Biochemist: The target is a bacteriophage T5 Orf172 DNA-binding domain-containing protein from Mycena rosella, possibly just one domain of it.

Target sequence: MTYDQARLTRAILAPLSLSDCPGEIYAYWDRCRHLWKYGRSNNSRRRVGQWARQCGISRTDWHPIVWAVPFATKFDRTLHLYLKDMGLWAGRVKCAHHSCHRHHIEMFNIPKADGPILLERLVRKCVRRLGYQASSRRLWLGS

Starting nanobody, numbered sequentially: QVQLQESGGGLVQPGGSLRLSCAASGTIFSDDGVGWYRQAPGKERELVASIFSRDRPLYAESVEGRFTISRDNVKNTLYLQMNSLKPEDTAMYYCRDIDSDSWGQGTQVTVSS

This is the structural model for those sequences.
């Protein structure tokens, strides 16, 4: 049917990259563009600080739950291909911060209220299709 | 292996309503990843509404508050209630089950004054 389904199937069936390792899948809201970013990191708490400094992303725009996964590259690629196949990819977008010239390519057209639940649903779908485990972690206990 | 058939499209005036139906046969709809897409002439196919959890639909911003997706697991049927229709909603509407990559043939919705 679509080239995206063929790419998704190939990504699911492909062997793990030799450099793949445990990590976390995180989500934050871009209030300027009204888009969600779903990304990966080996240390999401540190990533929160980095994006606050570099791109002005407020700590309060982060969903406080991240998903620990055994193969972060595999999960991230599979999750992003699902989102693209759903038609939710926003394309390449320029960073909103005035001093940043980066483009973001992992941004998605998902309403603000739906971002966290869609992430959870997609992680569960990836667990089912890939056969690996995932667990949730809270980034911090309060604020 | 799931076979999908849409119905309920037609010509309607702005502000009107339509209800689309998508009957599934051969097997049942997947538990999640079922939804409605649309394609206007000269545009890319876009997601309109999806059920990605038994109890939580997802909507495109352009239809939020006007459209309602629902499913009937006994009848194995997916619905899209479309209210307050606008000329911009004119498109071919497709039902999809993402896990099986199954599409219906589409039903035309035309909103014209």
């Amino acid at each position: 049917m679509t080239y995206d389904q063929a790419r998704l199937t190939r990504a699911i069936l492909a062997p793990l990259s030799l450099s793949d390792c445990p990590g976390e899948i995180y989500a934050y809201w871009d209030r300027c563009r009204h888009l969600w970013k779903y990304g990966r990191s080996n240390n999401s708490r540190r990533r929160v600080g980095q994006w606050a400094r570099q791109c002005g992303i407020s700590r309060t725009d982060w969903h406080p739950i991240v998903w620990a996964v055994p193969f972060a590259t595999k999960f991230d690629r599979t999750l992003h291909l699902y989102l693209k196949d759903m038609g939710l990819w926003a394309g390449r977008v320029k960073c909103a911060h005035h001093s940043c010239h980066r483009h973001h390519i992992e941004m998605f057209n998902i309403p603000k209220a739906d971002g966290p639940i869609l992430l959870e649903r997609l992680v569960r779908k990836c667990v089912r299709r890939l056969g690996y485990q995932a667990s949730s972690r809270r980034l911090w206990l309060g604020s | 292996q799931v076979q999908l058939q849409e119905s309920g499209g037609g010509l309607v005036q702005p502000g009107g309503s339509l209800r689309l139906s998508c009957a599934a046969s051969g097997t049942i709809f997947s538990d999640d990843g079922v939804g409605w897409y649309r394609q206007a002439p000269g545009k890319e196919r876009e997601l309109v509404a999806s059920i990605f959890s038994r109890d939580r639909p997802l909507y495109a911003e352009s239809v939020e508050g006007r459209f309602t997706i629902s499913r009937d697991n006994v009848k194995n049927t997916l619905y899209l209630q479309m209210n307050s229709l606008k000329p911009e909603d004119t498109a071919m509407y497709y039902c999809r089950d993402i896990d099986s990559d199954s599409w219906g043939q589409g039903t035309q919705v035309t909103v014209s004054s």

Structural biologist: All structures and binding effects here are computed, and none has been tested by experiment.

Biochemist: What happens in the first trial, with F52Y/S53R in CDR2?

Structural biologist: The modelled interaction gets much weaker. Originally, F52 rests against target L118 and S53 grazes target R121, but the variant has no reliable pose. An arginine facing R121 may be repelled, though this pair cannot separate the two mutations. The starting design remains the reference.

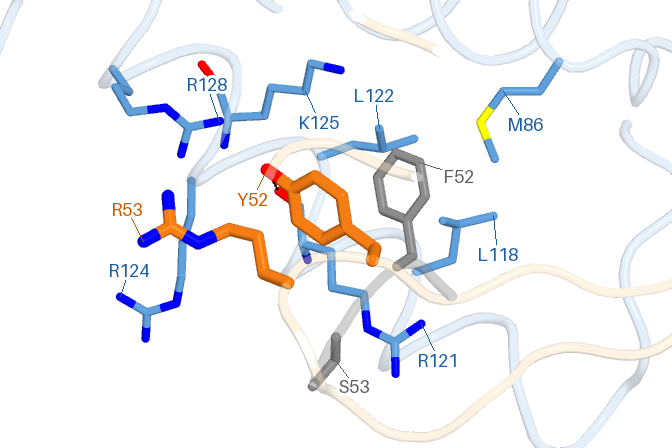
F52Y/S53R near target L118 and R121, with old side chains gray, new ones orange and target residues blue. In every panel, a dashed line is a polar contact in that particular model; the discussion ignores those that don't recur across predictions.

Biochemist: What about S53Q/R96K?

Structural biologist: Predicted binding weakens sharply, with no trustworthy pose. In the reference, R96 in CDR3 forms a salt bridge with target D85 and hydrogen bonds to its backbone. Lysine keeps the charge but may not reproduce that geometry, and the larger Q53 could also contribute.

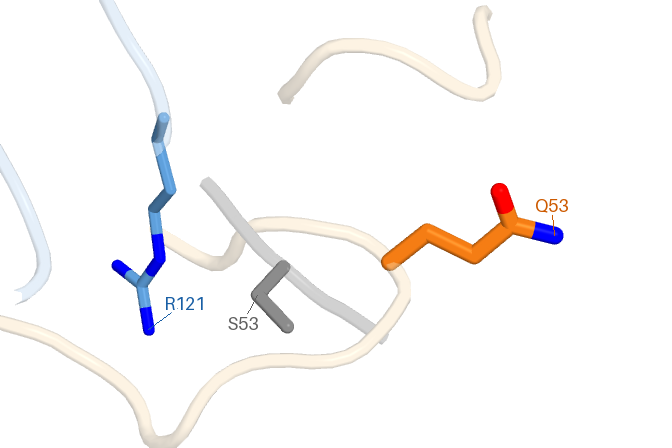
S53Q beside target R121, overlaid on the reference pose.

Biochemist: And S53E/D101S?

Structural biologist: The modelled interaction is far weaker, and its geometry uncertain. Glutamate might seem a natural partner for target R121, while serine shortens a CDR3 side chain that lies against target Q5. The contacts don't explain so large a loss.

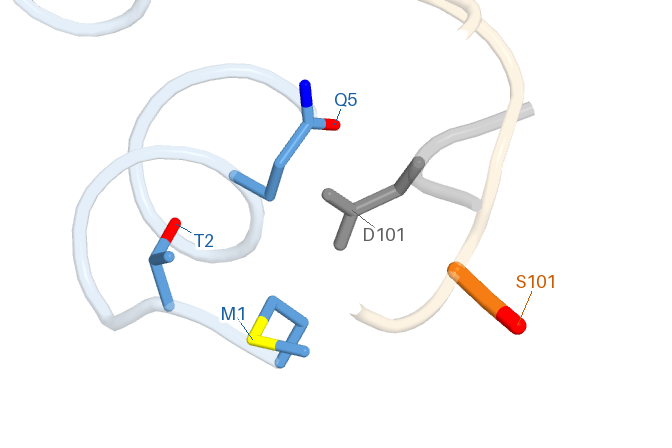
D101S near target M1, T2 and Q5, overlaid on the reference pose.

Biochemist: How does S53R do when paired with Y59F?

Structural biologist: It gives a much weaker modelled interaction, again without a dependable pose. Y59 in CDR2 has no lasting contact with the target, so suspicion falls on R53, which would bring positive charge toward an arginine-rich helix. Still, it is never tested alone.

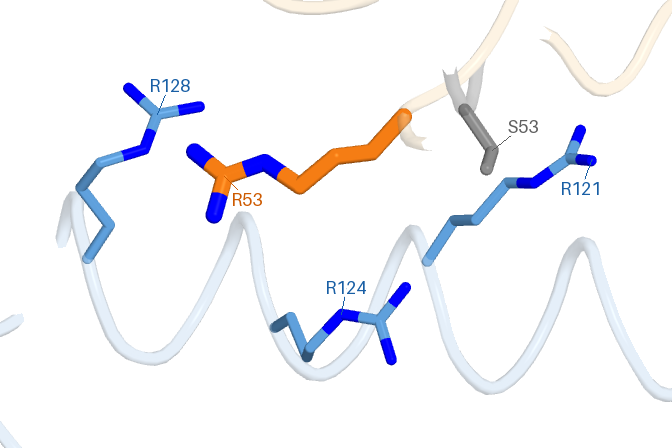
S53R with target R121, R124 and R128, overlaid on the reference pose.

Biochemist: What does D32K/D99Q do?

Structural biologist: Predicted binding falls steeply, and no clear pose emerges. D32 in CDR1 and D99 in CDR3 both form salt bridges with target K125. Reversing one charge and neutralizing the other probably leaves that lysine facing repulsion instead of attraction.

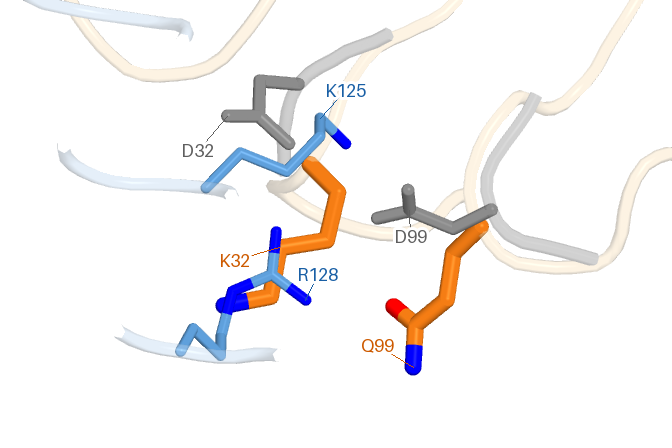
D32K/D99Q near target K125 and R128, overlaid on the reference pose.

Biochemist: Next is F52K/R96E.

Structural biologist: The modelled interaction becomes much weaker, with no convincing placement of the nanobody. Lysine replaces the ring against hydrophobic target L118, and glutamate replaces the positive partner of target D85. Either mismatch could be responsible. The reference is still the starting design.

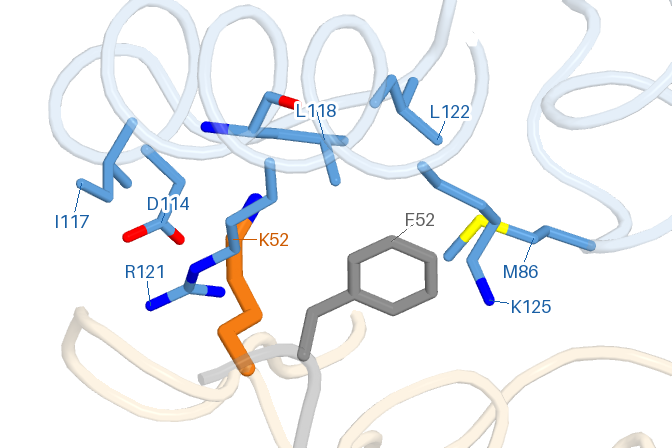
F52K near target I117, L118 and R121, overlaid on the reference pose.

Biochemist: What comes of G33F/F52Y?

Structural biologist: The modelled interaction gets much stronger, and this becomes the reference. G33 in CDR1 had no stable contact, whereas F33 nestles against target M86, L118, L122 and K125. Y52 keeps the contact with L118, extends it to target I117 and D114, and hydrogen bonds to D114. In the framework, Y37 now leans on target M86, while R45 makes a backbone hydrogen bond with target Y3 and W103 lies against it.

Covering hydrophobic surface and adding a hydrogen bond plausibly both help. F52Y also appeared in the first trial, so its partner mutation evidently matters.

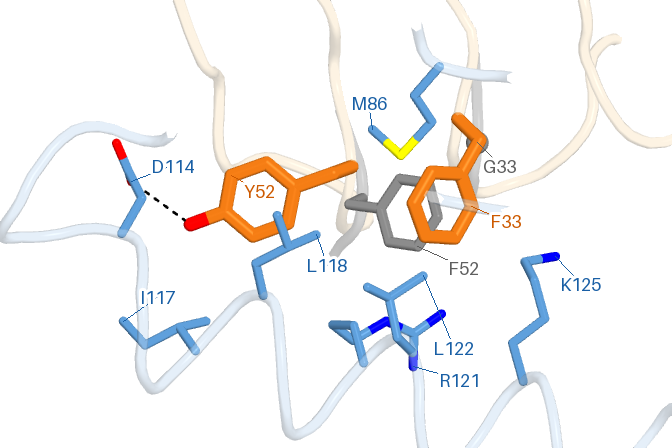
G33F/F52Y with target M86, D114, I117, L118, L122 and K125.

Biochemist: On that background, what about I98Q/D101G in CDR3?

Structural biologist: Predicted binding strengthens, so both mutations join the reference. Like isoleucine, Q98 makes a backbone hydrogen bond with target Q5 and sits against target M86, but its amide adds hydrogen bonds to target D85 and K125. An amide can both donate and accept, which suits these oppositely charged neighbours. G101 gives up most of the aspartate's contact with Q5. The new bonds are a likely explanation, although neither mutation is isolated.

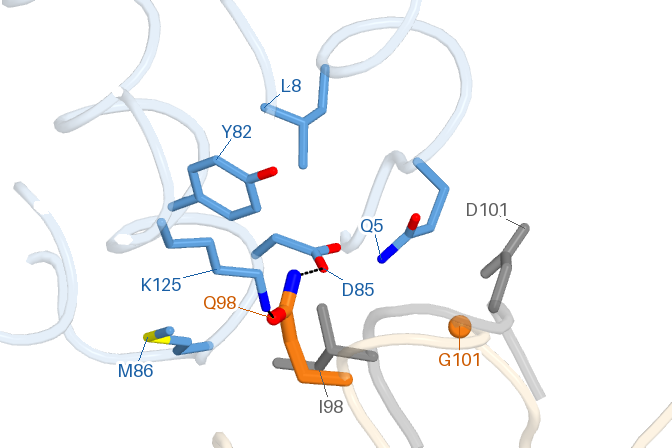
I98Q/D101G with target Q5, D85, M86 and K125.

Biochemist: How does S53D/L58I compare?

Structural biologist: The modelled interaction is essentially unchanged, and the reference stays. S53 by now rests against target R121, and aspartate adds a salt bridge to that contact. In CDR2, I58 meets target P111 just as leucine does. The salt bridge brings no net gain, perhaps because removing water from the charges offsets their attraction.

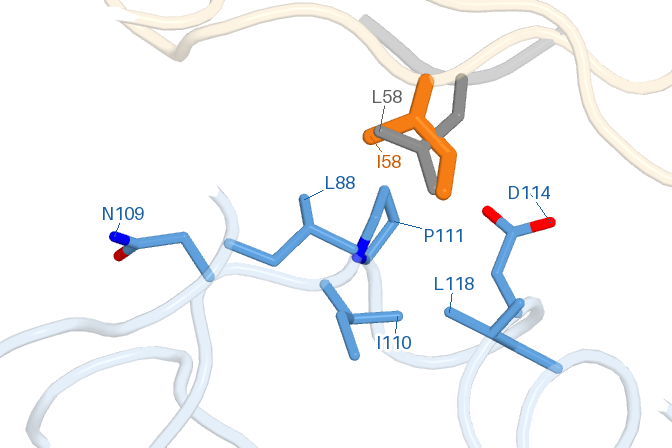
L58I near target L88, I110 and P111.

Biochemist: And F33Y/P57K?

Structural biologist: Predicted binding holds about level, so neither is kept. In the current reference, F33 lies against target M86 and L88. Tyrosine keeps the M86 contact and hydrogen bonds to its backbone, but loses L88. In CDR2, K57 gives up proline's faint touch on target D114. Elsewhere, binder D31 and Y52 gain contacts with target R121 and binder L47 with target G87, while binder Y37 no longer presses on M86. The gains and losses seem to cancel.

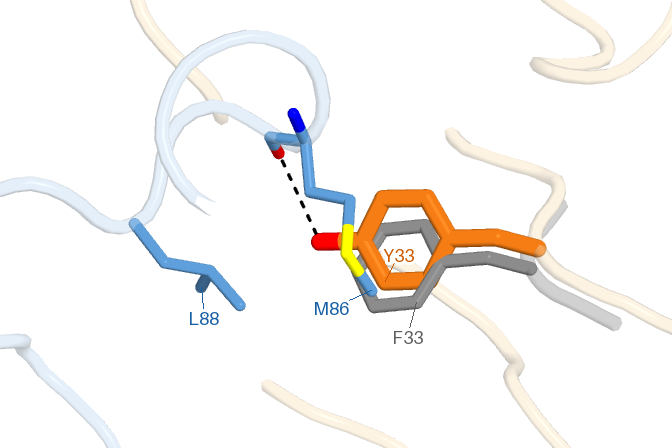
F33Y beside target M86 and L88.

Biochemist: What is the effect of F33T/R56N?

Structural biologist: A much weaker modelled interaction results. T33 still touches target M86 and hydrogen bonds to target K125, but loses target L88. In CDR2, N56 hardly reaches target I117, which the arginine lies along. Binder D32 also loses a salt bridge it makes with target R128 in the reference. New contacts from binder Y52 to target R121 and binder L58 to L88 don't compensate, suggesting that the smaller side chains cover too little hydrophobic surface.

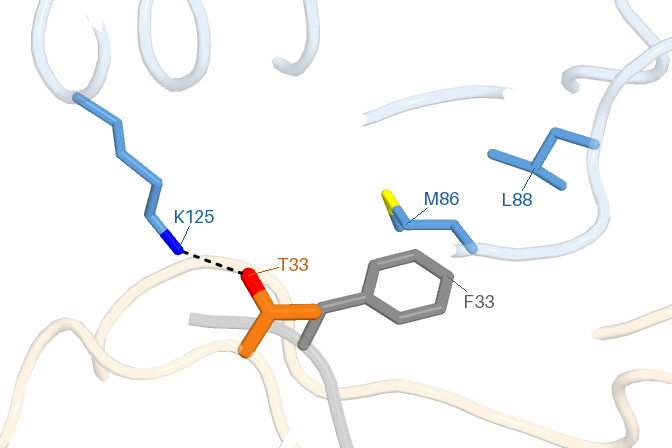
F33T with target M86, L88 and K125.

Biochemist: What about S53A/R56F?

Structural biologist: Binding is predicted to be far weaker. A53 loses target R121, while F56 spreads over target D114, I117 and L118. Binder Y52 now meets R121 but loses I117 and D114, including its hydrogen bond. The new ring appears to displace the tyrosine. Added contacts from binder D32 to target K125 and binder R96 to target Q5 don't make up the difference.

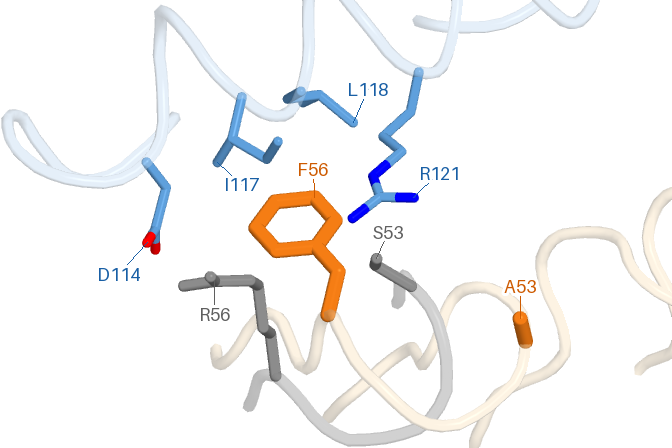
S53A/R56F with target D114, I117, L118 and R121.

Biochemist: Then D32K/Q98Y?

Structural biologist: The modelled interaction weakens greatly, leaving no credible pose. Lysine replaces the acidic partner of target K125 and R128, and a bulky ring replaces the amide linking target D85 and K125. Repulsion and crowding are both plausible causes.

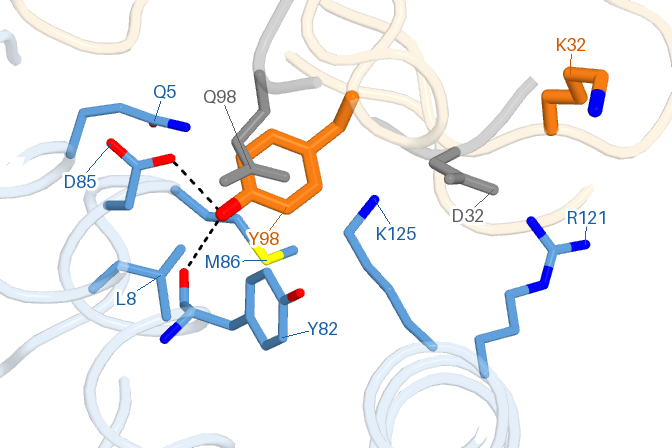
D32K/Q98Y near target D85, M86 and K125.

Biochemist: How does Y52S/D99Q fare?

Structural biologist: There is a large drop in predicted binding, and the pose is unresolved. Serine has a hydroxyl but probably lacks the reach to bond with target D114 or cover target I117 and L118. Q99 also removes a negative charge from beside target K125.

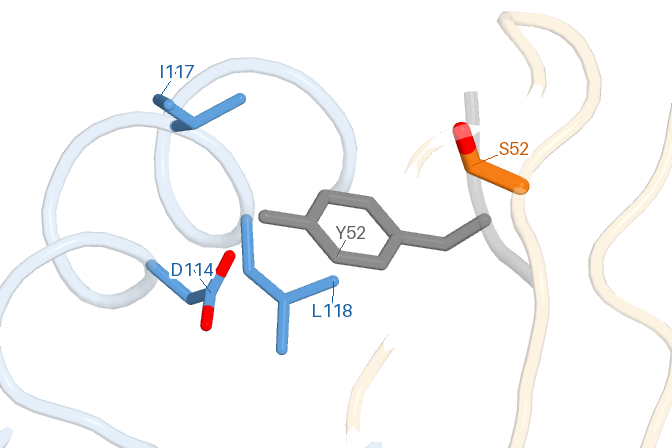
Y52S near target D114, I117 and L118, overlaid on the reference pose.

Biochemist: And Y52V/L58E?

Structural biologist: The modelled interaction is much weaker, with no well-defined pose. Valine is hydrophobic but short, and its side chain cannot hydrogen bond to target D114. Glutamate introduces a charge where leucine meets nonpolar target P111. Both changes may contribute.

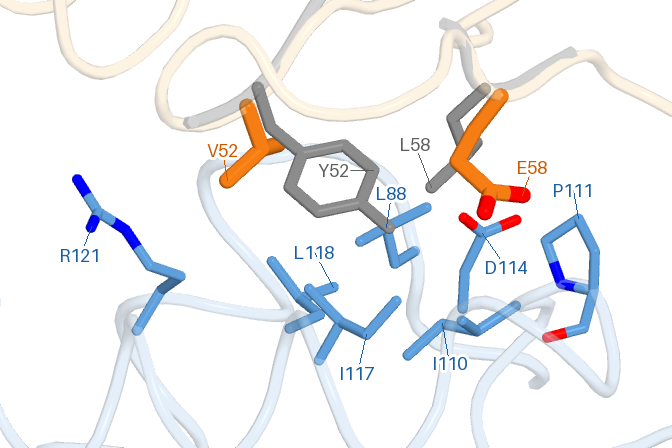
Y52V/L58E near target P111, D114, I117 and L118, overlaid on the reference pose.

Biochemist: What happens with D32E/Q98M?

Structural biologist: Predicted binding gets weaker. E32 preserves the salt bridges with target K125 and R128 and also lies against K125. M98 keeps the backbone bond with target Q5 and contacts target Y82, M86 and K125, but loses the hydrogen bonds to target D85 and K125. Together with the I98Q/D101G trial, this suggests that polar bonds here are worth more than extra hydrophobic contact.

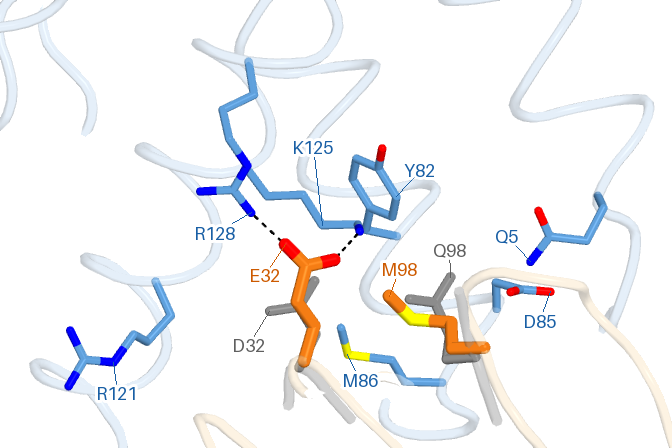
D32E/Q98M with target Y82, D85, M86, K125 and R128.

Biochemist: What about Y59F/G101P?

Structural biologist: The modelled interaction weakens. F59 only brushes target P111, as tyrosine now does, and P101 makes fuller contact with target Q5 than glycine. The contacts don't explain the loss, though proline might constrain CDR3 unfavourably.

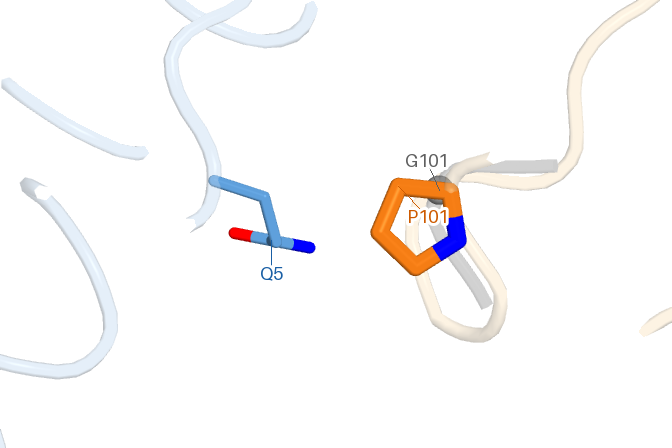
G101P beside target Q5.

Biochemist: And F33G/Y52H?

Structural biologist: The modelled interaction gets much weaker, and no secure pose remains. Glycine removes the ring against target M86 and L88, while the shorter histidine may not reproduce tyrosine's bond to target D114. This fits the importance of the aromatic pair without revealing each one's share.

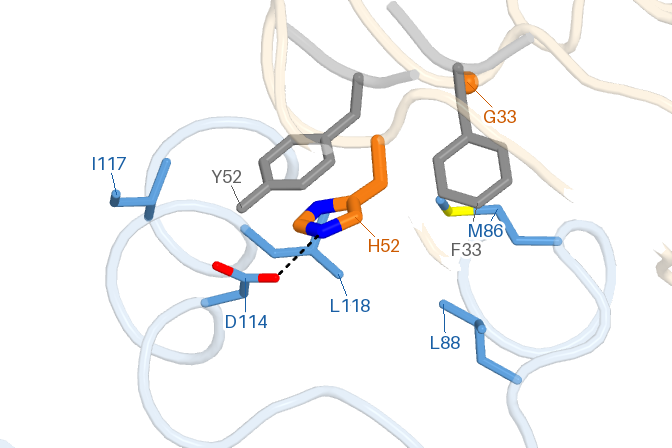
F33G/Y52H near target M86, L88, D114, I117 and L118.

Biochemist: Which design is best overall?

Structural biologist: The one carrying G33F/F52Y/I98Q/D101G. Its interface is confidently predicted, and its modelled interaction is much stronger than that of the starting design.

Its sequence is: QVQLQESGGGLVQPGGSLRLSCAASGTIFSDDFVGWYRQAPGKERELVASIYSRDRPLYAESVEGRFTISRDNVKNTLYLQMNSLKPEDTAMYYCRDQDSGSWGQGTQVTVSS

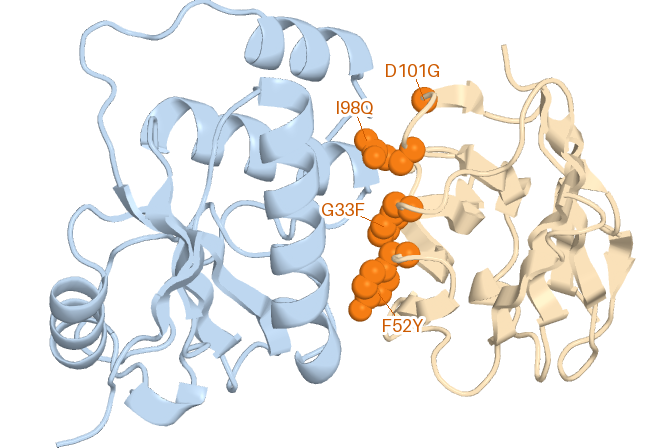
The final complex, with the target pale blue, the binder pale orange and side chains that differ from the start as orange spheres.

Biochemist: So what does this target want from a binder?

Structural biologist: The predictions favor hydrophobic coverage bordered by well-matched polar groups. Binder position 33 suits an aromatic ring against target M86, either phenylalanine or apparently tyrosine. Position 52 suits tyrosine, covering target I117 and L118 while bonding to D114. Position 58 takes leucine or isoleucine against target P111, and framework Y37, R45, L47 and W103 extend the interface across target Y3, M86 and L88.

Around these, the models favor acids at binder positions 32 and 99 for target K125, with 32 also reaching R128. They favor arginine at 96 for target D85, and glutamine at 98 to link D85 with K125. Binder R56 is worth keeping along target I117, as is a compact serine or aspartate at 53.

The predictions argue against positive charge at 32 or 53, long side chains at 53, shrinking the rings at 33 and 52, a competing ring at 56, and probably proline at 101. Because the mutations come in pairs, each preference is an inference, and extra contacts alone do not guarantee stronger predicted binding.